# Ranking minibinder edits against a Bacillaceae DUF1128 family protein

The target is a DUF1128 family protein from Bacillaceae.

Target sequence: MEVNSLISGDIEENAFVLTQFKHMKTQSVISRERLEALCDYLMKKVESGEQEHFITLNDQMPVRINHSEMEELLQELIDIRGKLS

Starting binder: QLFFLFFRVNKDSLTIKEYEEILKNIEEVIRILKKELAEETDPKEIAEIKKQIRMFRKTYRQFQVEKRRKAQ

Predicted complex (target, then binder):
């Protein structure tokens, strides 16, 4: 089974430039501070055991994320966090 | 609770199907917020939930218009 990433992007100094989320093209700069907040939030949600969540993009667009996708997103963000300076 | 992430999505890349999925998701979020509103007693929280419902109703109308434009 191939493993597909939920996010794609580039690390530029102390930030992550998000260029894709699932099948949607993006252009977002995620600072270290926001990355830390995202990791903290997702860790709590994974620990809660909830099966489906909504993540709101552009402050307007709720996207459904199931539990497996939430775990994958968290792991990808943790890996990126470890690569920031 | 809802989590608001600011991932800036290029709306021009969204398909009609994706617009339809987003509209359905907004409907569900509004239903969730209405349930929370019915159970909340703290005036500050009530005001915040009402603000979120108004925001998503406005967003729903915006996305309906954008979907129709994309279909033309």
């Amino acid at each position: 089974m191939e493993v597909n990433s939920l996010i794609s992007g580039d690390i530029e100094e102390n930030a992550f430039v998000l260029t894709q989320f699932k099948h949607m093209k993006t252009q977002s700069v995620i600072s270290r501070e926001r990355l830390e907040a995202l990791c903290d939030y997702l860790m709590k949600k994974v620990e809660s055991g909830e099966q489906e969540h909504f993540i709101t993009l552009n402050d307007q667009m709720p996207v459904r994320i199931n539990h497996s996708e939430m775990e994958e997103l968290l792991q990808e963000l943790i890996d990126i966090r470890g690569k920031l300076s | 609770q809802l989590f608001f992430l600011f991932f800036r999505v290029n709306k021009d890349s969204l398909t009609i199907k994706e617009y339809e999925e987003i509209l359905k998701n907004i409907e569900e979020v509004i239903r969730i917020l209405k349930k929370e509103l019915a159970e909340e007693t703290d005036p500050k929280e009530i005001a915040e939930i009402k603000k979120q419902i108004r925001m998503f109703r406005k967003t729903y109308r915006q996305f309906q218009v954008e979907k129709r434009r994309k279909a033309q």

All structures and binding changes here are computed predictions, not lab measurements.

## Round 1: F4Y

F4Y is predicted to be harmless, and the starting design remains the baseline. Phe4, on the binder's strand, rests against target Thr56, and tyrosine does the same. The neighbouring binder residue Phe3 adds a contact with target Ile55, but the extra hydroxyl has no evident job.

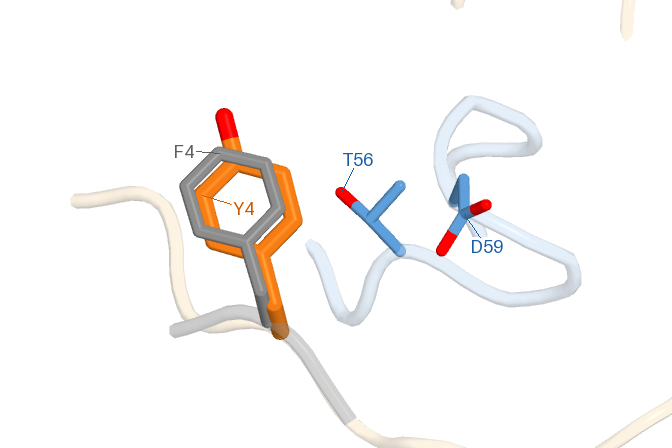
F4Y with target Thr56 and Asp59, showing the old side chain in gray, the new one in orange and target residues in blue. Here and below, any dashes link polar atoms that lie close in one sampled model; the discussion ignores those that don't recur across predictions.

## Round 2: I26V

With I26V the modelled interaction stays about the same, so the edit is not kept. Ile26 in the binder's first helix touches target Pro62. Valine is one carbon smaller but still reaches the proline ring, so either branched hydrophobic residue seems adequate.

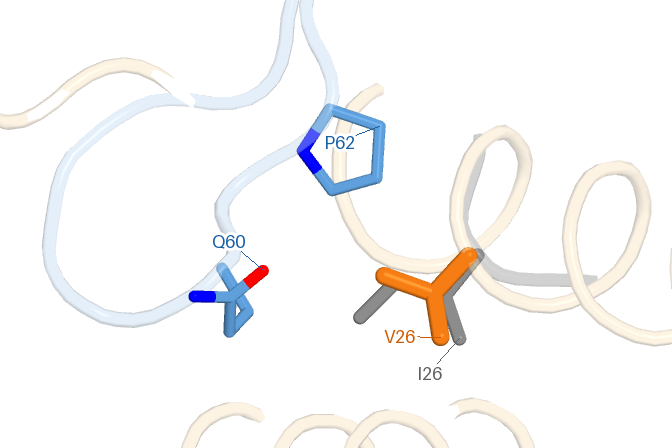
I26V beside target Gln60 and Pro62.

## Round 3: Q62S

Q62S is predicted to be harmful and is dropped. Gln62, in the binder's second helix, only grazes target Gln60, yet the serine variant cannot be placed on the target with confidence. So small a contact does not explain the loss, though serine's lower helix propensity might contribute.

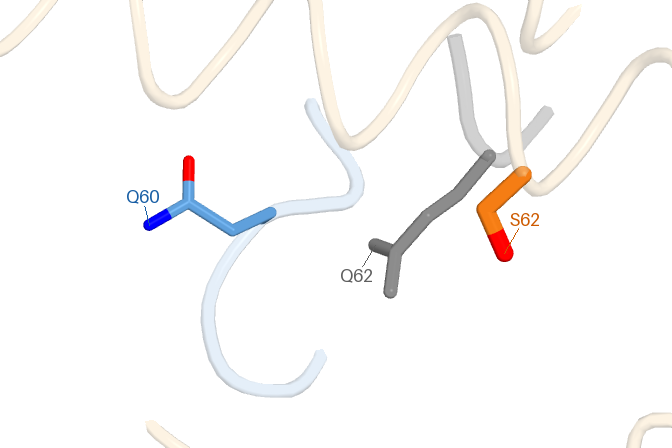
Q62S near target Gln60.

## Round 4: K11R

The model rates K11R as tolerated, with no change of baseline. Lys11, in the loop after the binder's strand, brushes target Asn58 and Met61. Arginine instead lies against target Asp59 and forms a salt bridge with it, while binder Met55 gains contact with target Gln60. The charges are complementary, but the added contacts bring no predicted advantage.

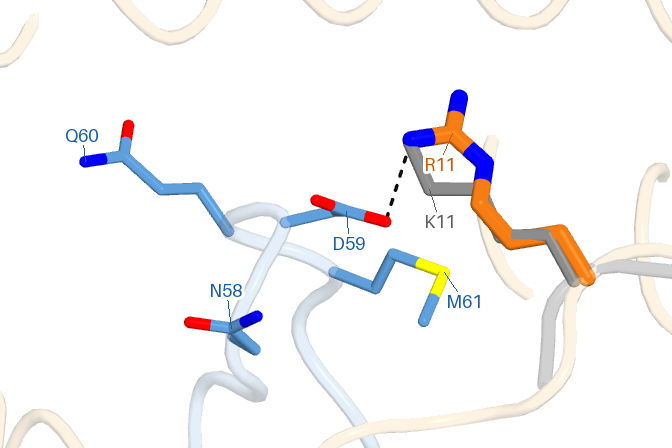
K11R with target Asn58, Asp59, Gln60 and Met61.

## Round 5: R8H

R8H leaves the design about as likely to bind, by the model, and is set aside. Arg8 in the binder's loop uses its backbone to hydrogen-bond with target Gln27, Ser28 and Asn58. Histidine also bonds through its backbone, to target Thr26 and Ser28. That reliance on the main chain may be why the swap costs nothing.

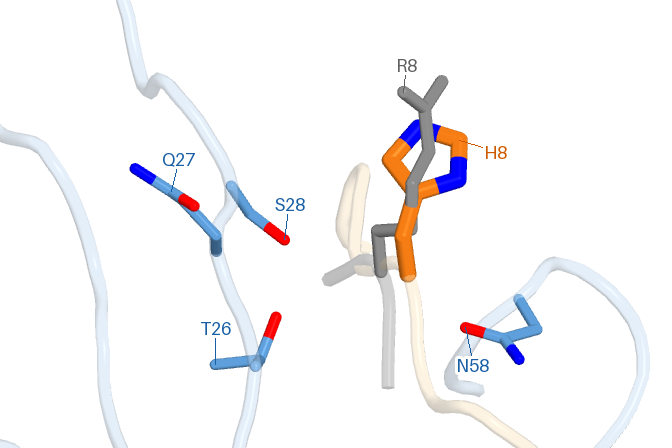
R8H among target Thr26, Gln27, Ser28 and Asn58.

## Round 6: F3S and F4I

Together, F3S and F4I are predicted to be tolerated, but neither is carried forward. On the binder's strand, Phe3 lies against target Leu38 and Tyr41 and shares a backbone hydrogen bond with target Thr56, which Phe4 also touches. Neither Ser3 nor Ile4 holds a consistent contact with the target. The contacts do not explain why losing all this matters so little.

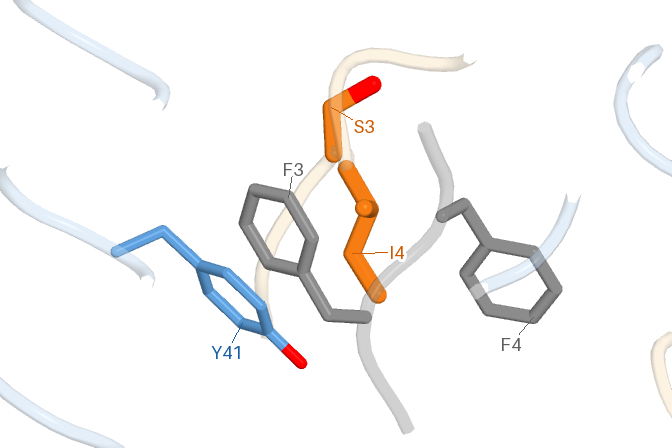
F3S and F4I near target Tyr41, with the old binder laid onto the new pose.

## Round 7: F4Q

F4Q makes no real difference to predicted binding, and the baseline stands. The binder's strand trades a ring resting on target Thr56 for a glutamine that touches target Asp59 and hydrogen-bonds to its backbone. Binder Met55 also picks up target Gln60. Position 4 apparently accepts polar as well as aromatic side chains.

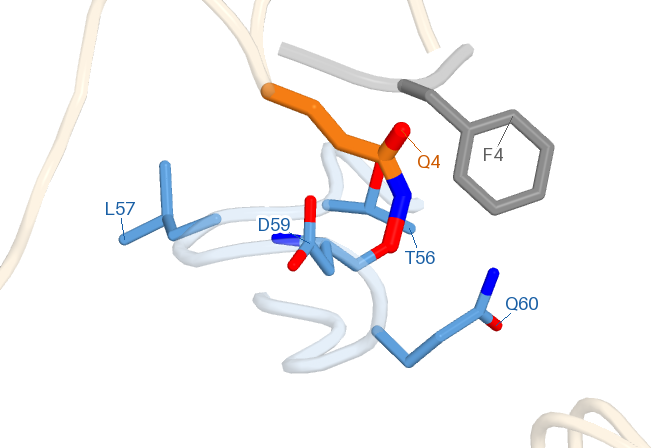
F4Q with target Thr56, Leu57, Asp59 and Gln60, with the old binder superposed on the new pose.

## Round 8: F6N

F6N is predicted to be helpful, and this variant becomes the baseline. Phe6, just past the binder's strand, leans on target Arg34. Asparagine gives that up and makes only glancing contact with target Ser28 and Asp59. These neighbours are all polar, so a small amide plausibly suits the spot better than a large hydrophobic ring.

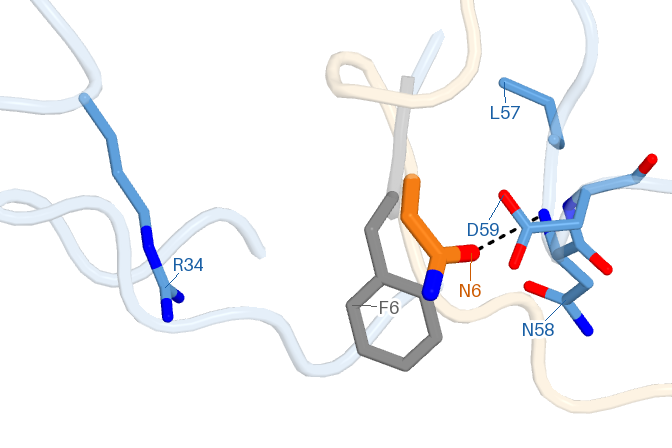
F6N with target Arg34, Leu57, Asn58 and Asp59.

## Round 9: F7A

With F7A the modelled interaction gets stronger, so the edit joins F6N in the baseline. Phe7 in the binder's loop sits against a hydrophobic patch formed by target Leu18, Phe21, Ile30, Leu38 and Leu57. Alanine loses those contacts but keeps backbone hydrogen bonding to target Asn58.

Elsewhere, binder Gln1 gains a backbone hydrogen bond to target Tyr41, and binder Phe3 reaches target Arg34 and Ala37. Binder Leu5, Val9 and Leu14 lose their respective links to target Ile55, Asn58 and Met24. One possible reading is that removing the bulky ring lets the binder's N-terminus settle better against the target's helix.

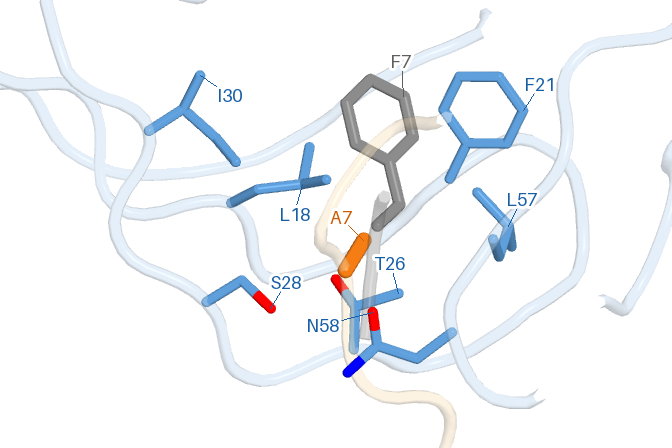
F7A with target residues including Leu18, Phe21, Ile30, Leu57 and Asn58.

## Round 10: N6L

The N6L variant is expected to be a weaker binder, so Asn6 stays. In the current baseline, this binder loop residue hydrogen-bonds to target Asn58 through its side chain and to target Ser28 through its backbone. Leucine can keep only the latter. Binder Leu5 gains a backbone bond with target Asn58, while binder Gln1 loses one to target His53. Asparagine has now outranked both phenylalanine and leucine, suggesting a preference for polarity here.

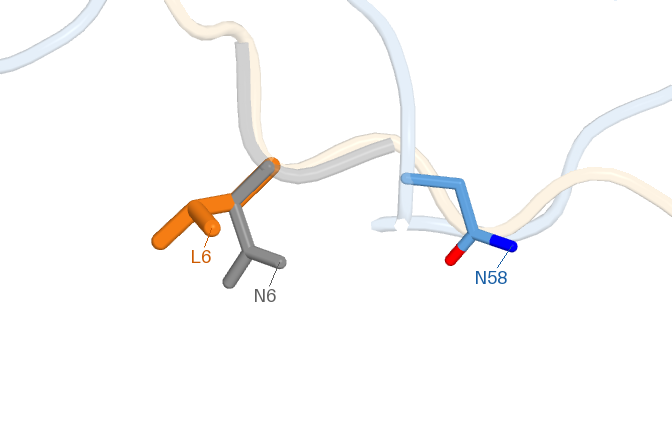
N6L beside target Asn58.

## Round 11: N25P and I32W

The pair N25P and I32W is predicted to be severely damaging and is discarded. Both positions are in the binder's first helix, where Asn25 and Ile32 touch target Phe54. Asn25 also contacts target Pro62 and hydrogen-bonds to its backbone. After the edits, the model finds no reliable binding arrangement. Proline could disrupt the helix and tryptophan could crowd the interface, but their effects cannot be separated.

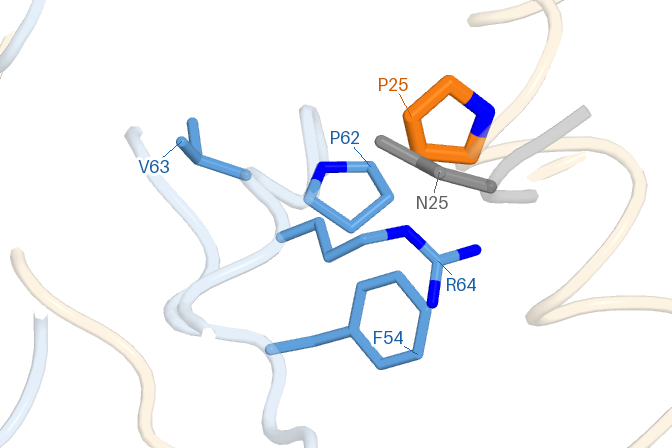
N25P with target Phe54, Pro62, Val63 and Arg64.

## Round 12: F3R and A7L

Combining F3R with A7L makes the design far less likely to bind, by the model, and neither is kept. On the binder's strand, Phe3 covers target Arg34, Ala37, Leu38 and Tyr41 and pairs with the backbone of target Thr56. Arginine merely skims Thr56. In the binder's loop, Leu7 keeps a backbone bond with target Asn58 and reaches target Leu18, Phe21 and Leu57.

Other contacts shift too: binder Leu5 gains target Leu38 and Ile55, while binder Lys11 loses a salt bridge with target Asp59. A positive charge near target Arg34 could be responsible, as could renewed bulk at position 7. Losing Phe3 was tolerated on the earlier baseline in round 6, so the missing ring is not a sure explanation.

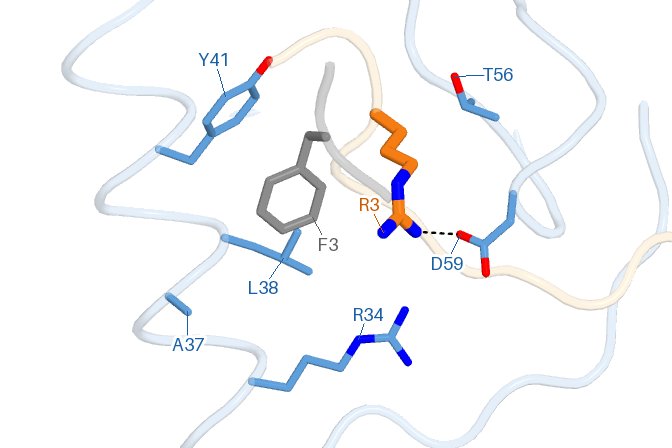
F3R with target Arg34, Ala37, Leu38, Tyr41, Thr56 and Asp59.

## Round 13: I26V

On the current baseline, I26V is again predicted to be harmless and is not adopted. Valine preserves the contact between the binder's first helix and target Pro62. Binder Leu5 gains target Ile55 and binder Gln1 loses its bond to target His53, with no apparent net effect.

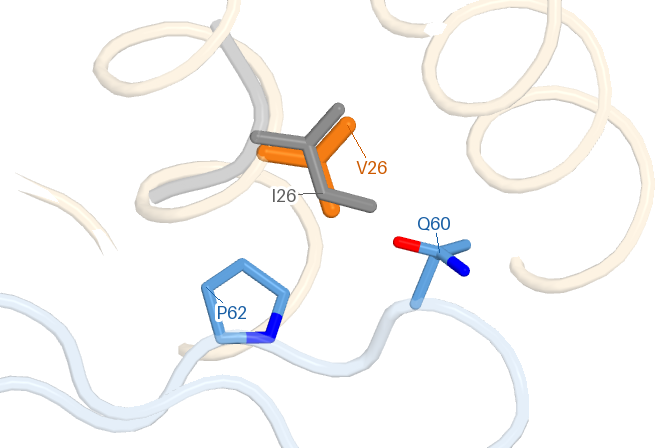
I26V next to target Gln60 and Pro62.

## Round 14: F56L

With F56L the modelled interaction gets weaker, so the baseline keeps Phe56. From the binder's second helix, this ring spans target Thr56, Gln60 and Pro62, whereas leucine reaches only Gln60. Binder Phe3 also loses target Arg34, and binder Ile32 loses target Phe54. The broad aromatic face probably fills a space that leucine cannot, although both are hydrophobic.

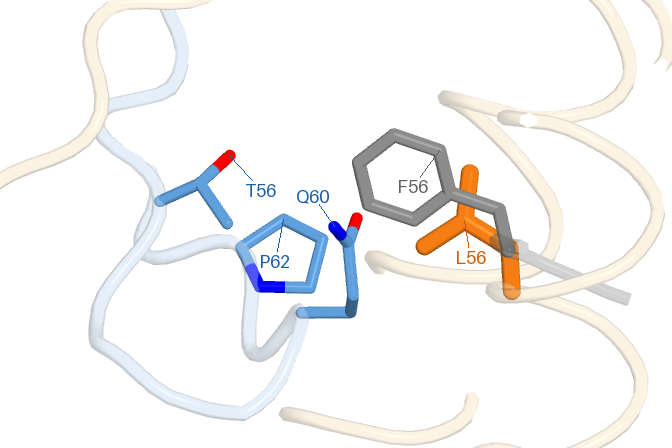
F56L against target Thr56, Gln60 and Pro62.

## Round 15: I26V and F63V

I26V plus F63V is predicted to be harmful, and the baseline is unchanged. Binder Val26 still meets target Pro62. In the binder's second helix, however, Phe63 lies against target Met61, which Val63 hardly reaches. A new contact between binder Leu14 and target Met24 does not compensate. Since I26V alone is neutral on this baseline, F63V is the likely cause, perhaps because it removes a favorable pairing of an aromatic ring with methionine.

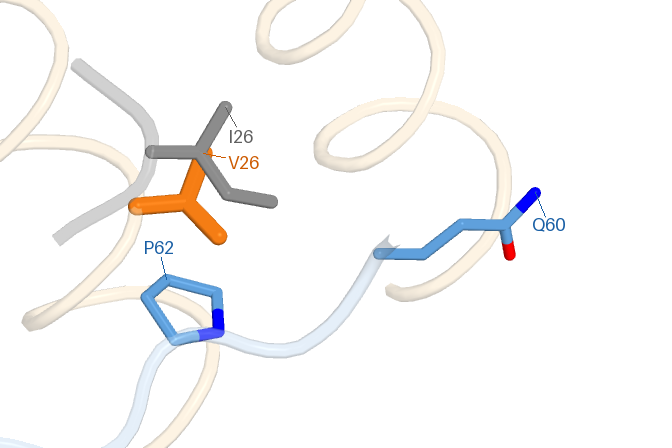
I26V shown with target Gln60 and Pro62.

## Round 16: T59A

T59A is predicted to be advantageous and is added to the baseline. In the binder's second helix, both threonine and alanine touch target Gln60. The differences lie elsewhere: binder Phe63 gains target Asp59, binder Leu5 gains target Ile55, and binder Gln1 loses its bond to target His53. Alanine is smaller and favors helices more than threonine does, which may help this helix sit snugly.

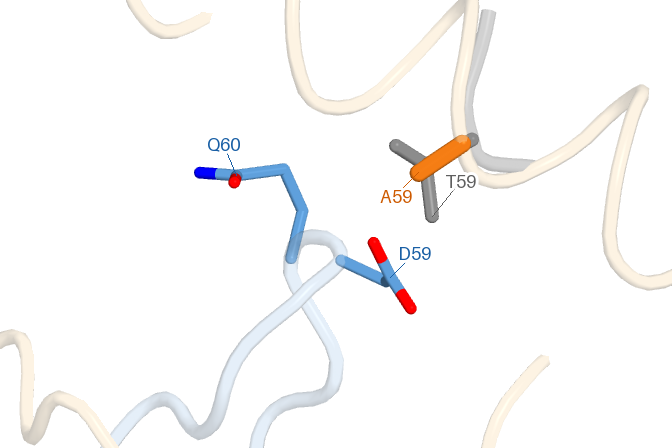
T59A near target Asp59 and Gln60.

## Round 17: T15S

Predicted binding holds steady with T15S, which is not carried forward. Neither threonine nor serine at this binder loop position makes lasting contact with the target, so a conservative swap would be expected to matter little. Binder Ala59 loses its contact with target Gln60 at no evident cost.

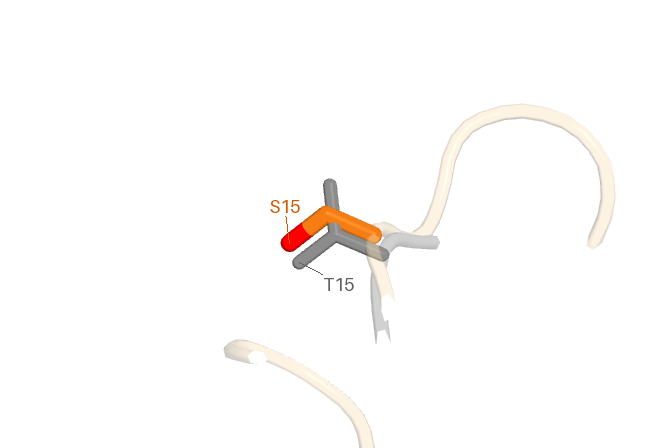
T15S, with no target residue close enough to be drawn.

## Round 18: R8T and E18T

With R8T and E18T, the design is expected to be a stronger binder, and both edits are kept. Thr8 in the binder's loop retains the backbone bonds to target Gln27 and Ser28 and adds a side-chain hydrogen bond to target Asn58. In the binder's first helix, Thr18 touches target His23 as glutamate did.

Binder Ser13 gains target Lys25, while binder Lys11 and Ile22 lose close packing with target Asp59 and Met24, respectively. The new hydrogen bond is a plausible contributor, but neither edit is tested alone, so the gain belongs to the pair.

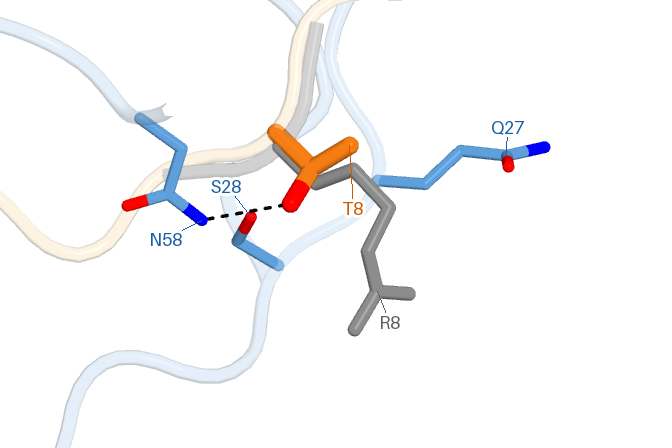
R8T with target Gln27, Ser28 and Asn58.

## The top-ranked design: F6N, F7A, R8T, E18T and T59A

The best design of the series carries these five edits and is far more likely to bind than the starting design, by the model. Its interface is predicted with confidence.

Final binder: QLFFLNATVNKDSLTIKTYEEILKNIEEVIRILKKELAEETDPKEIAEIKKQIRMFRKAYRQFQVEKRRKAQ

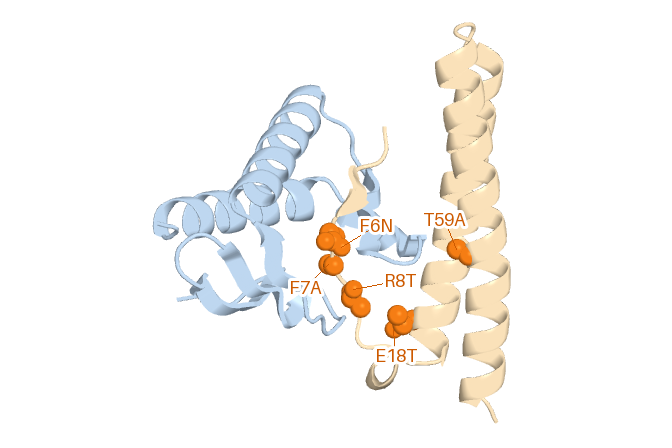
The whole final complex, with the target in pale blue, the binder in pale orange and side chains that differ from the start as orange spheres.

## What this target wants from a binder

The predictions favor an extended segment held by backbone hydrogen bonds. Binder Phe3 and Leu5 pair with target Thr56, while binder Ala7, Thr8 and Asn10 pair with target Asn58, Gln27 and Lys25, respectively. Compact side chains do best in the middle of this stretch: asparagine at binder position 6, alanine at 7 and, alongside Thr18, threonine at 8. Asn6 and Thr8 both hydrogen-bond to target Asn58. Hydrophobic contact comes from either side, with binder Leu5 on target Phe21, Ile30, Ile55 and Leu57, and binder Val9 on target Met24, Leu57 and Met61.

In the binder's second helix, the model prefers aromatic rings at 56 and 63 to cover the target stretch from Asp59 to Pro62, with a small alanine at binder position 59. The first helix presents Asn25, Val29 and Ile32 to target Phe54, and its Glu28 forms a salt bridge with target Arg64, though none of these is tested individually. Binder positions 4, 11, 15 and 26 tolerate the alternatives tried.

The predictions disfavor large hydrophobic residues at binder position 6, phenylalanine at 7, smaller aliphatic replacements for Phe56 or Phe63, and serine at 62. The largest predicted losses come from N25P with I32W and from F3R with A7L, so both combinations are best avoided.